The surface this binder covers centers on a short helix and the loop leading into it, where arginines mingle with prolines, glycines, a leucine and a methionine, and it extends onto neighboring strands and loops. The target is a Nocardia pyridoxamine 5'-phosphate oxidase N-terminal domain-containing protein, and the design is a 65-residue minibinder.

Target sequence: MRRLEVAEIGELLGLDVVAHLSTIDSQGYPHVTPIWFLWEDGRIYLTSYPGRPHLGRIMRNPKVGLVIDVEAELRADGERPNKQVRLVGDATVSVDPDETWTRRIQAKYIDNTVAPGAVDRAMARGRVVVAIAPRKITAVASV

Starting binder: SSLIDLLAKVIAFAEGMSEEEAKKELENERDSYKGISKEQLKKYMKIILKANDGEIPEEILKELQ

Predicted structure:
């Protein structure tokens, strides 16, 4: 097992894989939410419709975790390669100016065969932005 | 009405759903929004309202200030 270099971390966080966001409730229990995200300028960005439970948890306690991983199929040598990025950080909630973050995130995960104007209008409206400033990043490859 | 009831009205406006539906969603995850300061919750509601076009209901404007 080896640690990933900075460029490899950026490559992994650029993939259209689902992130798993951990937020803490008022009783101290972690909750895990699958979510789409964008990595840019050393921060994780995600958007959510208002009223989602993780937004309330973040407003009360900004400490969050996030993980992504990519696991390859079994190789002929018997190995199943895995790469992962795990982070903890502080989250903030803000307006999504002109739905810019929502559109950029949608473009990461949605094929260009979907009409961009229709997708932008349907998905961007009413969402808020969560920005995560990492405090610690752990990134490793199994092989 | 409570600030959670006001939040339900703001969410209902923003998502185009009934206040009852928004309140029910908040009740299903009731712990998620408890313990947030009055100031933080009002700030959050203003973020939601700013992200949405349309005429904000007068009762929401009145209760926010």
């Amino acid at each position: 097992m080896r640690r990933l270099e900075v460029a490899e971390i950026g490559e992994l966080l650029g993939l259209d894989v689902v992130a798993h966001l951990s937020t803490i409730d008022s009783q101290g229990y972690p909750h895990v939410t699958p979510i789409w995200f964008l990595w840019e300028d050393g921060r994780i960005y995600l958007t959510s419709y208002p009223g989602r439970p993780h937004l309330g948890r973040i407003m009360r306690n900004p400490k969050v975790g996030l993980v992504i991983d990519v696991e390859a199929e079994l190789r002929a040598d018997g190995e199943r390669p895995n790469k992962q990025v795990r982070l903890v950080g502080d989250a903030t909630v803000s307006v999504d100016p002109d739905e810019t973050w929502t559109r950029r995130i949608q473009a990461k995960y949605i094929d260009n065969t979907v009409a961009p104007g229709a997708v932008d209008r349907a998905m961007a409206r009413g969402r808020v932005v969560v920005a995560i400033a990492p405090r610690k990043i752990t990134a490793v490859a199994s092989v | 009405s409570s600030l959670i009831d006001l939040l339900a009205k703001v969410i209902a406006f923003a998502e185009g759903m009934s206040e009852e539906e928004a309140k029910k969603e908040l009740e299903n995850e009731r712990d998620s929004y408890k313990g947030i300061s009055k100031e933080q919750l009002k700030k959050y509601m203003k973020i939601i309202l700013k992200a949405n076009d349309g005429e904000i209901p007068e009762e929401i404007l009145k209760e926010l200030q």

Every structure and effect on binding here is computed from a model of the interface, rather than measured. Mutations always refer to the binder, and each candidate is built from and compared with the current lead, the best design so far.

Problem: The starting binder has no reliable placement on the target, so its contacts are unknown. Should we expect the loop mutations E29D and R30G, with K50E in helix 3, to change binding?

Solution: Yes, predicted binding improves greatly, and this becomes the current lead. Binder D29 rests against target P53 and forms a salt bridge with target R57, binder E50 meets target V95, and binder G30 makes no lasting contact. Shedding positive charge plausibly suits an arginine-rich surface, though no mutation can be credited alone.

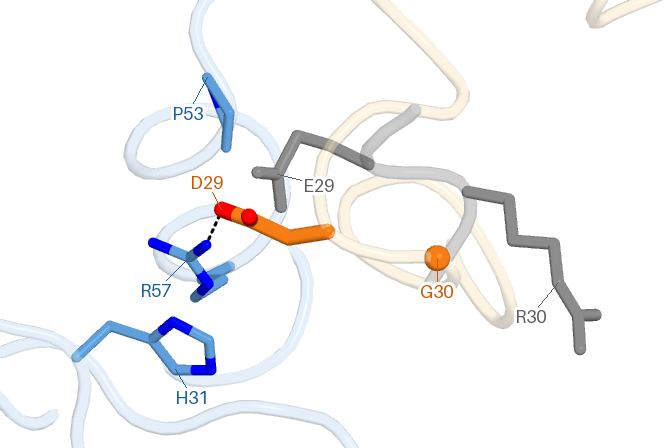
E29D and R30G, with old side chains in gray, new ones in orange, and target H31, P53 and R57 in blue. Dashes in these pictures mark polar contacts in a single prediction; the text goes by what most predictions agree on, which may be fewer bonds.

Problem: Binder S32 touches target P53 and uses its backbone to hydrogen-bond with target R57 and R60, while binder E21, in helix 2, has no steady partner. What do E21Q and S32D do to affinity?

Solution: They reduce predicted affinity. Binder D32 gains a salt bridge to target R57, but binder D29 loses its own, suggesting that the acids compete for the same arginine.

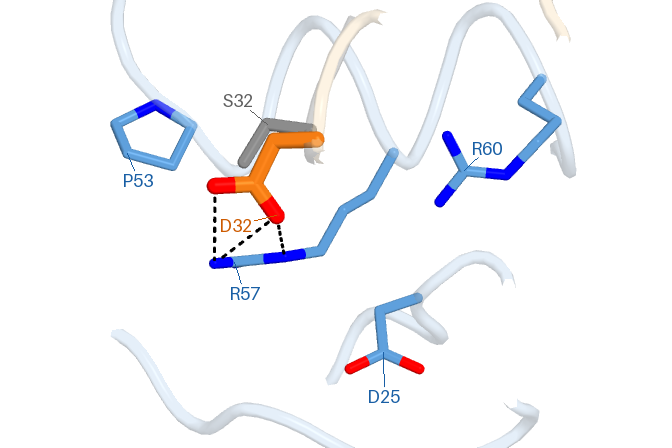
S32D beside target D25, P53, R57 and R60.

Problem: In the binder's loop, G35 grazes target R60 and I36 lies against target G56 and M59. Do G35Y and I36V weaken or strengthen the association?

Solution: They weaken it in the model. The tyrosine reaches target S26 and the valine keeps the old contacts, but the loop loses backbone hydrogen bonds to target R57 and R60. Glycine may permit a turn that tyrosine disfavors.

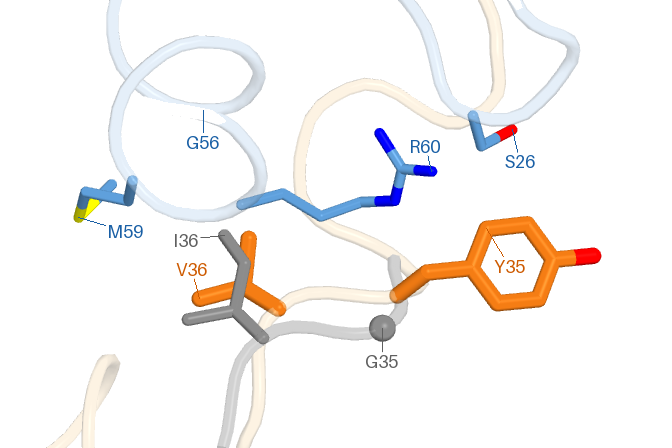
G35Y and I36V with target S26, G56, M59 and R60.

Problem: Binder D29 contacts target P53 and R57. Binder Y33 nestles among target G51, R52, L55, G56 and M59, hydrogen-bonding to the backbone there. With the loop mutations D29I and Y33F, would binding suffer?

Solution: Yes, predicted binding suffers badly, and the binder has no dependable placement. Removing both a salt-bridging charge and a hydrogen-bonding hydroxyl probably strips the loop of its polar anchors.

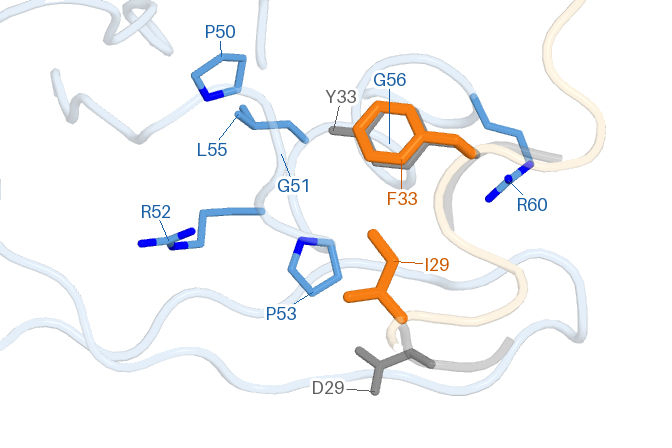
D29I and Y33F near target G51, R52, P53, L55 and G56.

Problem: Binder L26, in helix 2, skims target G51, and binder I36 covers target G56 and M59. Do L26Y and I36A weaken the interaction?

Solution: Yes, the computed interaction is far weaker, with no convincing complex. Alanine may be too small to cover the methionine, or the tyrosine may crowd its surroundings.

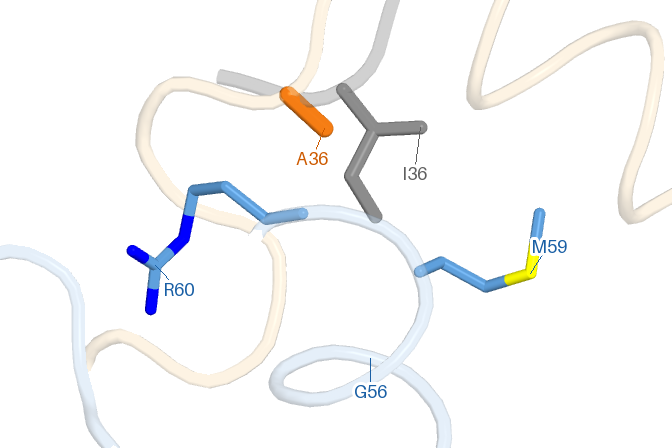
I36A opposite target G56, M59 and R60.

Problem: Binder S32 and K34 offer backbone hydrogen bonds to target R60, and binder Q40, in helix 3, bonds to the backbone of target M59. What do S32E, K34A and Q40N do to the binder's affinity?

Solution: They are expected to lower it. The bonds to target R60 survive and binder E32 pairs with target R57, but binder N40 only brushes target M59. The shorter amide apparently cannot reach its backbone partner.

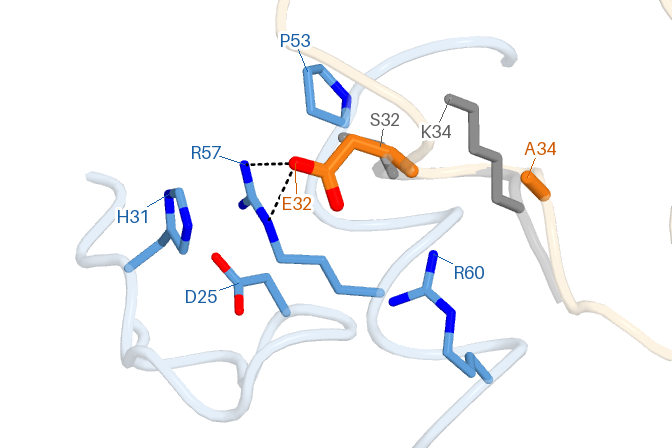
S32E and K34A with target P53, R57 and R60.

Problem: Binder S32 sits against target P53 and bonds backbone to backbone with target R57, while binder K34's backbone engages target R60. Should S32L and K34Q leave binding intact, or change it?

Solution: Predicted binding changes much for the worse, leaving no trustworthy arrangement. Aspartate, glutamate and leucine at binder position 32 have all accompanied losses, hinting that small serine fits best.

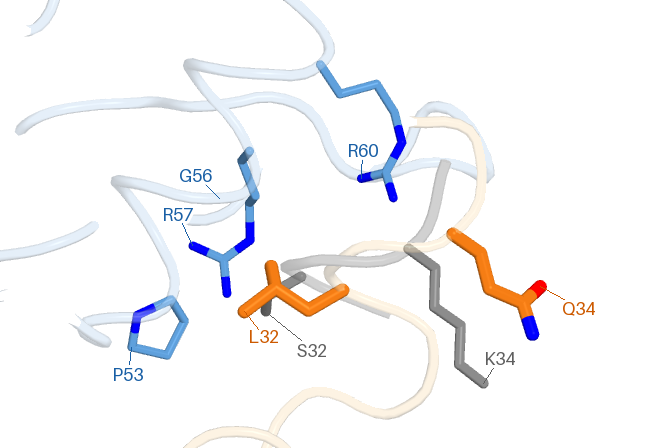
S32L and K34Q alongside target P53, G56, R57 and R60.

Problem: Binder K34 contacts target R60 only through its own backbone, and binder K43, in helix 3, has no regular contact. How do K34E and K43L affect affinity?

Solution: They raise predicted affinity, and both join the current lead. Binder E34 keeps the backbone bond, and binder L43 stays off the target. Elsewhere, binder E15 gains a salt bridge to target R125 and binder I36 meets target R60, although some loop contacts lapse. Removing lysines may ease repulsion from the target's arginines.

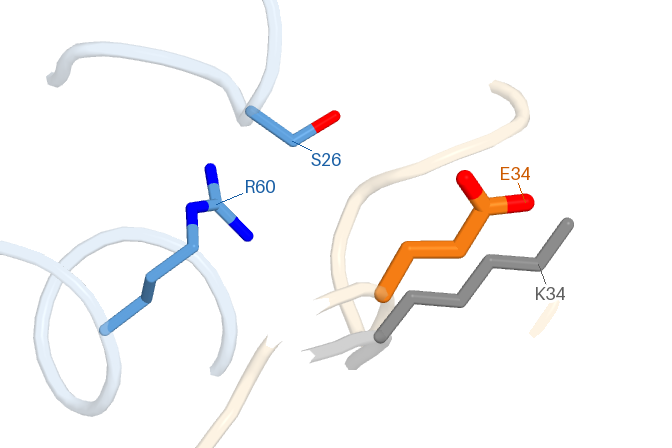
K34E near target S26 and R60.

Problem: Binder D31 hydrogen-bonds to target S26 but sits near the similarly charged target D25. Binder S32 engages target P53, R57 and R60, and binder A51, in helix 3, grazes target V95. Do D31W, S32D and A51S weaken or strengthen the association?

Solution: They greatly weaken the modelled association. The binder shifts: its W31 lies against target P53, L55 and G56, its D32 bonds to target S26, and its S51 bonds to the backbone of target D96. Tryptophan seems to intrude on the patch used by binder Y33, which loses contacts.

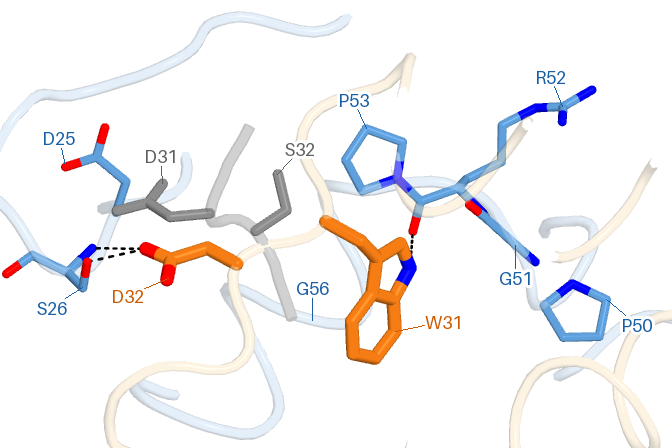
D31W and S32D, with the binders overlaid, near target S26, G51, R52, P53 and G56.

Problem: Binder I11, in helix 1, leans on target P50, while binder D31 and S32 hold target S26, R57 and R60. Would binding suffer with I11L, D31W and S32D?

Solution: Yes, severely, according to the prediction, which finds no settled position for the binder. The loop mutations shared with the previous candidate are the likelier cause.

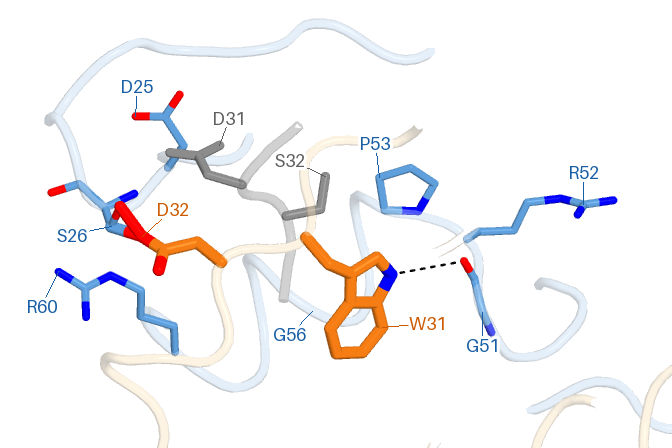
D31W and S32D with target D25, S26, P53 and R60.

Problem: Binder L7, in helix 1, has no steady target contact, and binder A51 just reaches target V95. Do L7F and A51S weaken the interaction?

Solution: Yes, the predicted loss is large. Binder F7 stays off the target and binder S51 makes only glancing contacts, while the salt bridge from binder E25 to target R52 disappears. Phenylalanine might disturb the binder's own packing, but the contacts do not establish a cause.

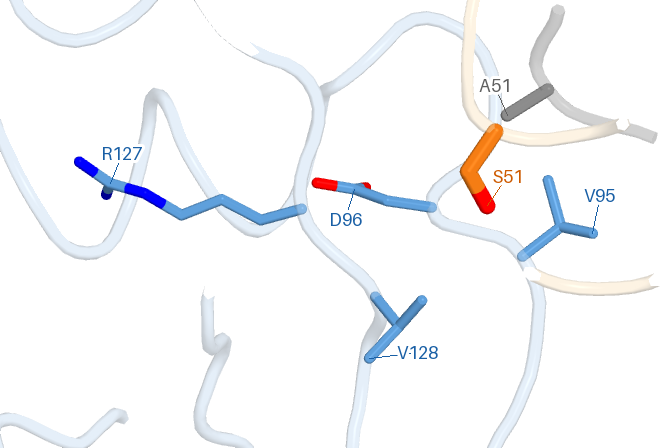
A51S among target V95, D96, R127 and V128.

Problem: Binder D31 bonds to target S26, and binder A51 skims target V95. What do D31W and A51S, with nothing else changed, do to affinity?

Solution: Computed affinity falls sharply. Binder W31 finds no steady partner, binder S51 touches only lightly, and binder D29 loses its salt bridge to target R57. Tryptophan appears to unsettle the loop even with binder S32 retained.

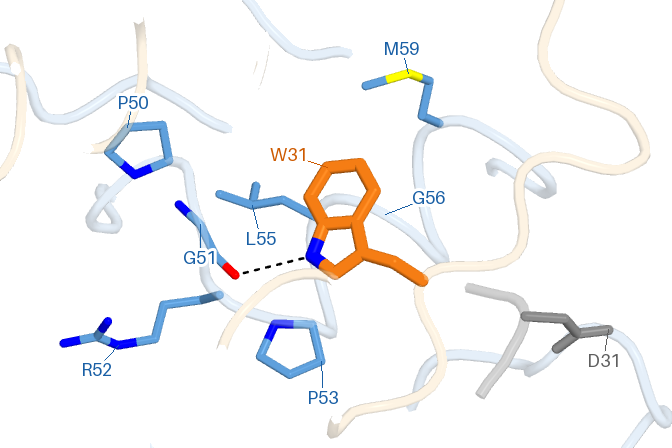
D31W, with the binders overlaid, near target G51, R52, P53 and G56.

Problem: Binder I11 rests on target P50, and binder A51 lies at the edge of target V95. Should we expect I11L and A51S to change binding?

Solution: Yes, predicted binding improves, and both enter the current lead. Binder L11 covers target P50 and G51, and binder S51 brushes the area around target V95 and V128. Binder I47 gains contact with target V95, and binder D31 adds hydrogen bonds to target S26 and R60. The binder may simply seat better, and the earlier losses involving these mutations probably owe more to their companions.

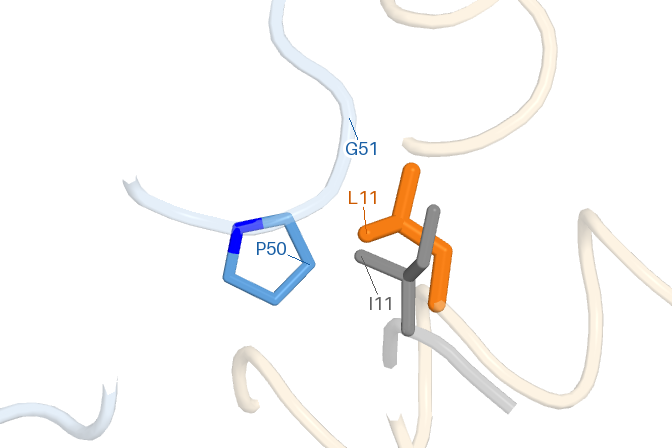
I11L next to target P50 and G51.

Problem: Binder L7 is off the interface, and binder D31 bonds to target S26 and R60. Binder Y44, in helix 3, contacts target L55 and M59 and bonds to the backbone of target G51. What happens to affinity with L7F, D31W and Y44L?

Solution: It drops steeply in the model. Binder F7 remains unengaged, binder W31 leans on target D25, and binder L44 keeps only the nonpolar contacts. Packing apparently cannot replace the lost hydrogen bonds.

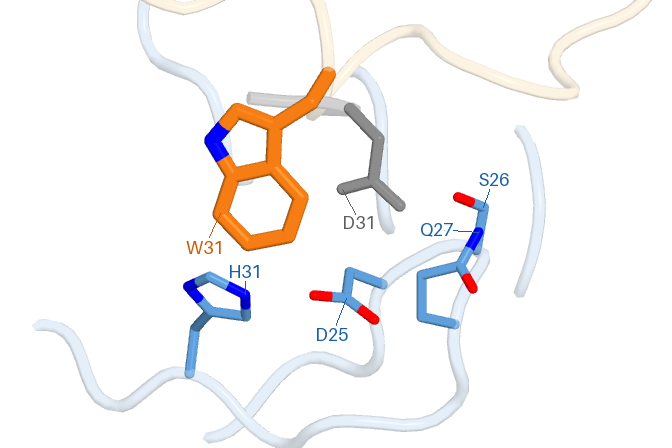
D31W beside target D25, S26, Q27 and H31.

Problem: Binder E25, in helix 2, forms a salt bridge with target R52, binder Y33 bonds to the backbone of target R52 and G56, and binder Q40 touches target M59. Do E25M, Y33N and Q40P strengthen or weaken the association?

Solution: The predicted association is much weaker. Each new residue makes only faint contact. Losing the charge and the aromatic ring probably matters, and proline may also distort helix 3.

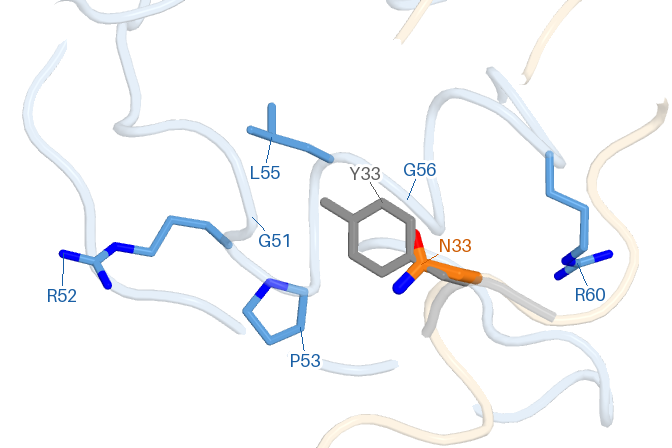
Y33N with target G51, R52, L55 and G56.

Problem: Binder D31 bonds to target S26 and R60, whereas binder N52, in the loop after helix 3, has no consistent partner. Would binding suffer under D31W and N52H?

Solution: Yes, a large loss is predicted. Binder W31 meets target D25 and Q27, and binder H52 meets target P50 and G126, but polar links to target R52 and R57 break. Every candidate carrying D31W has fared much worse, making it the main suspect.

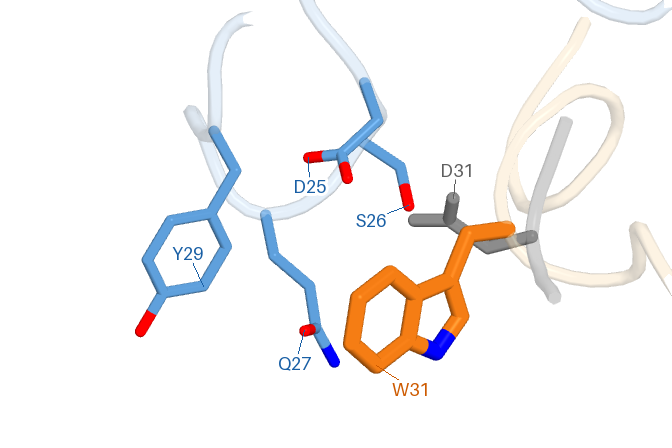
D31W near target D25, S26, Q27 and Y29.

Problem: Binder E15, in helix 1, touches target P50 and pairs with target R125, while binder Y33 and Y44 hydrogen-bond to the target's backbone. Do E15F, Y33F and Y44L weaken the interaction?

Solution: Yes, drastically in the model, and no credible complex emerges. Each mutation removes a polar group, which suggests that greasy contact alone cannot hold the binder here.

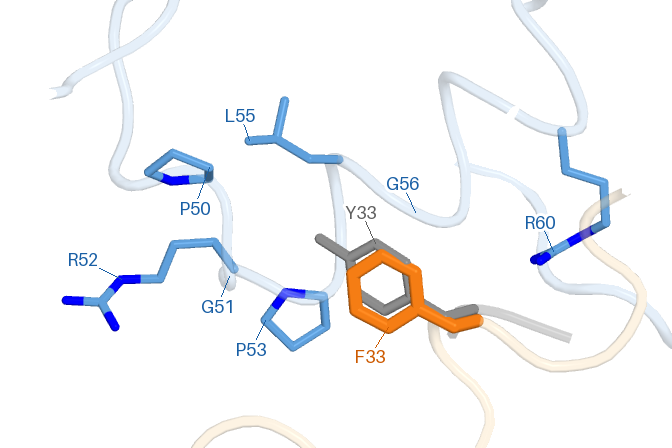
Y33F among target G51, R52, L55 and G56.

Problem: Along binder helix 3, Q40 meets target M59, Y44 meets target G51, L55 and M59, and I47 covers target V93, S94, V95 and V128. What do Q40I, Y44T and I47R do to affinity?

Solution: They greatly lower expected affinity, and the binder's placement becomes uncertain. Arginine is probably a poor match for a valine patch, and threonine lacks tyrosine's reach.

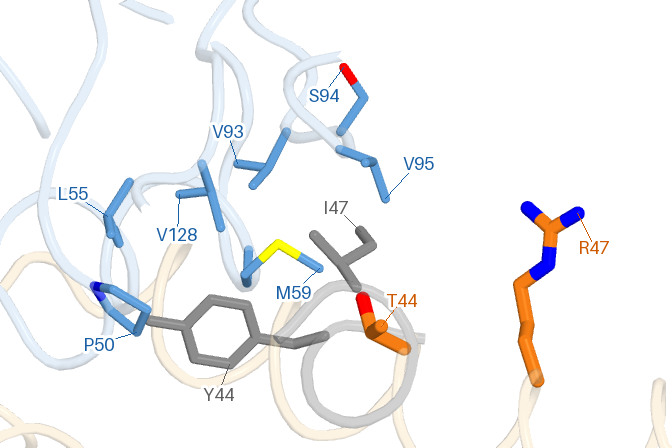
Y44T and I47R, laid onto the earlier pose, with target L55, M59, V93, V95 and V128.

Problem: Binder E15 pairs with target R125, binder Q40 touches target M59, and binder E50 rests on target V95. Should E15Y, Q40Y and E50W leave binding intact, or change it?

Solution: Predicted binding becomes far worse. The rings all find contacts, and the tyrosines even bond to the backbone of target G126 and V93. Those gains may be outweighed by losing negative charge and the salt bridge to target R125.

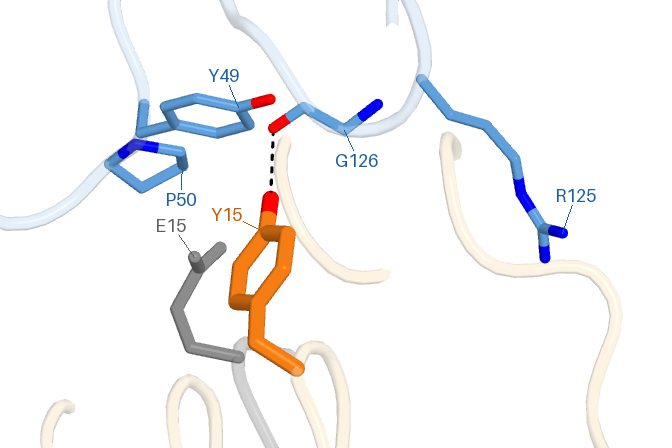
E15Y beside target Y49, P50, R125 and G126.

The best design overall carries I11L, E29D, R30G, K34E, K43L, K50E and A51S. It is predicted to bind far better than the start, with a confidently modelled interface.

Final binder: SSLIDLLAKVLAFAEGMSEEEAKKELENDGDSYEGISKEQLKLYMKIILESNDGEIPEEILKELQ

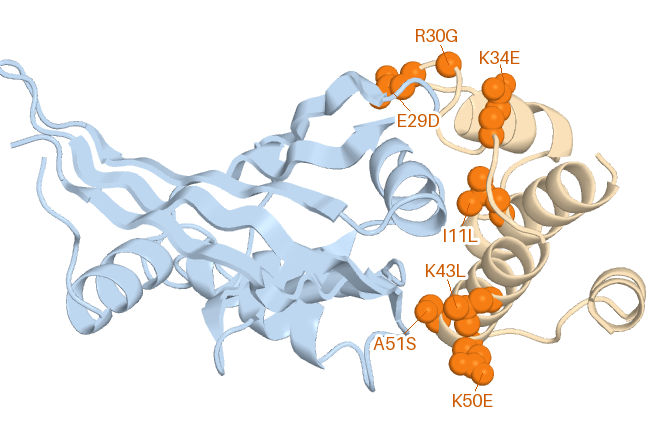
The final complex, with the target in pale blue, the binder in pale orange, and side chains that differ from the start as orange spheres.

The predictions favor a binder whose loop fits closely against the target's short helix. That means aspartate at binder position 29 for target R57, aspartate at 31 for target S26, and a small serine at 32, with the loop's backbone free to engage target R57 and R60. Tyrosines at binder positions 33 and 44 supply both rings for packing and hydroxyls for bonding to the target's backbone.

Around that center, the favored binder places L11 and I48 against target P50, I36 and Q40 against target M59, and I47 on the target's valine patch. Its glutamates at 15 and 25 pair with target R125 and R52, and trading away positive charge seems to help.

Because the mutations come in groups, individual preferences remain inferences. Still, the predictions argue against bulky residues at binder positions 7, 31, 32 and 35, a smaller side chain at 36, positive charge at 47, and giving up the interface's acids or tyrosine hydroxyls for extra hydrophobic surface.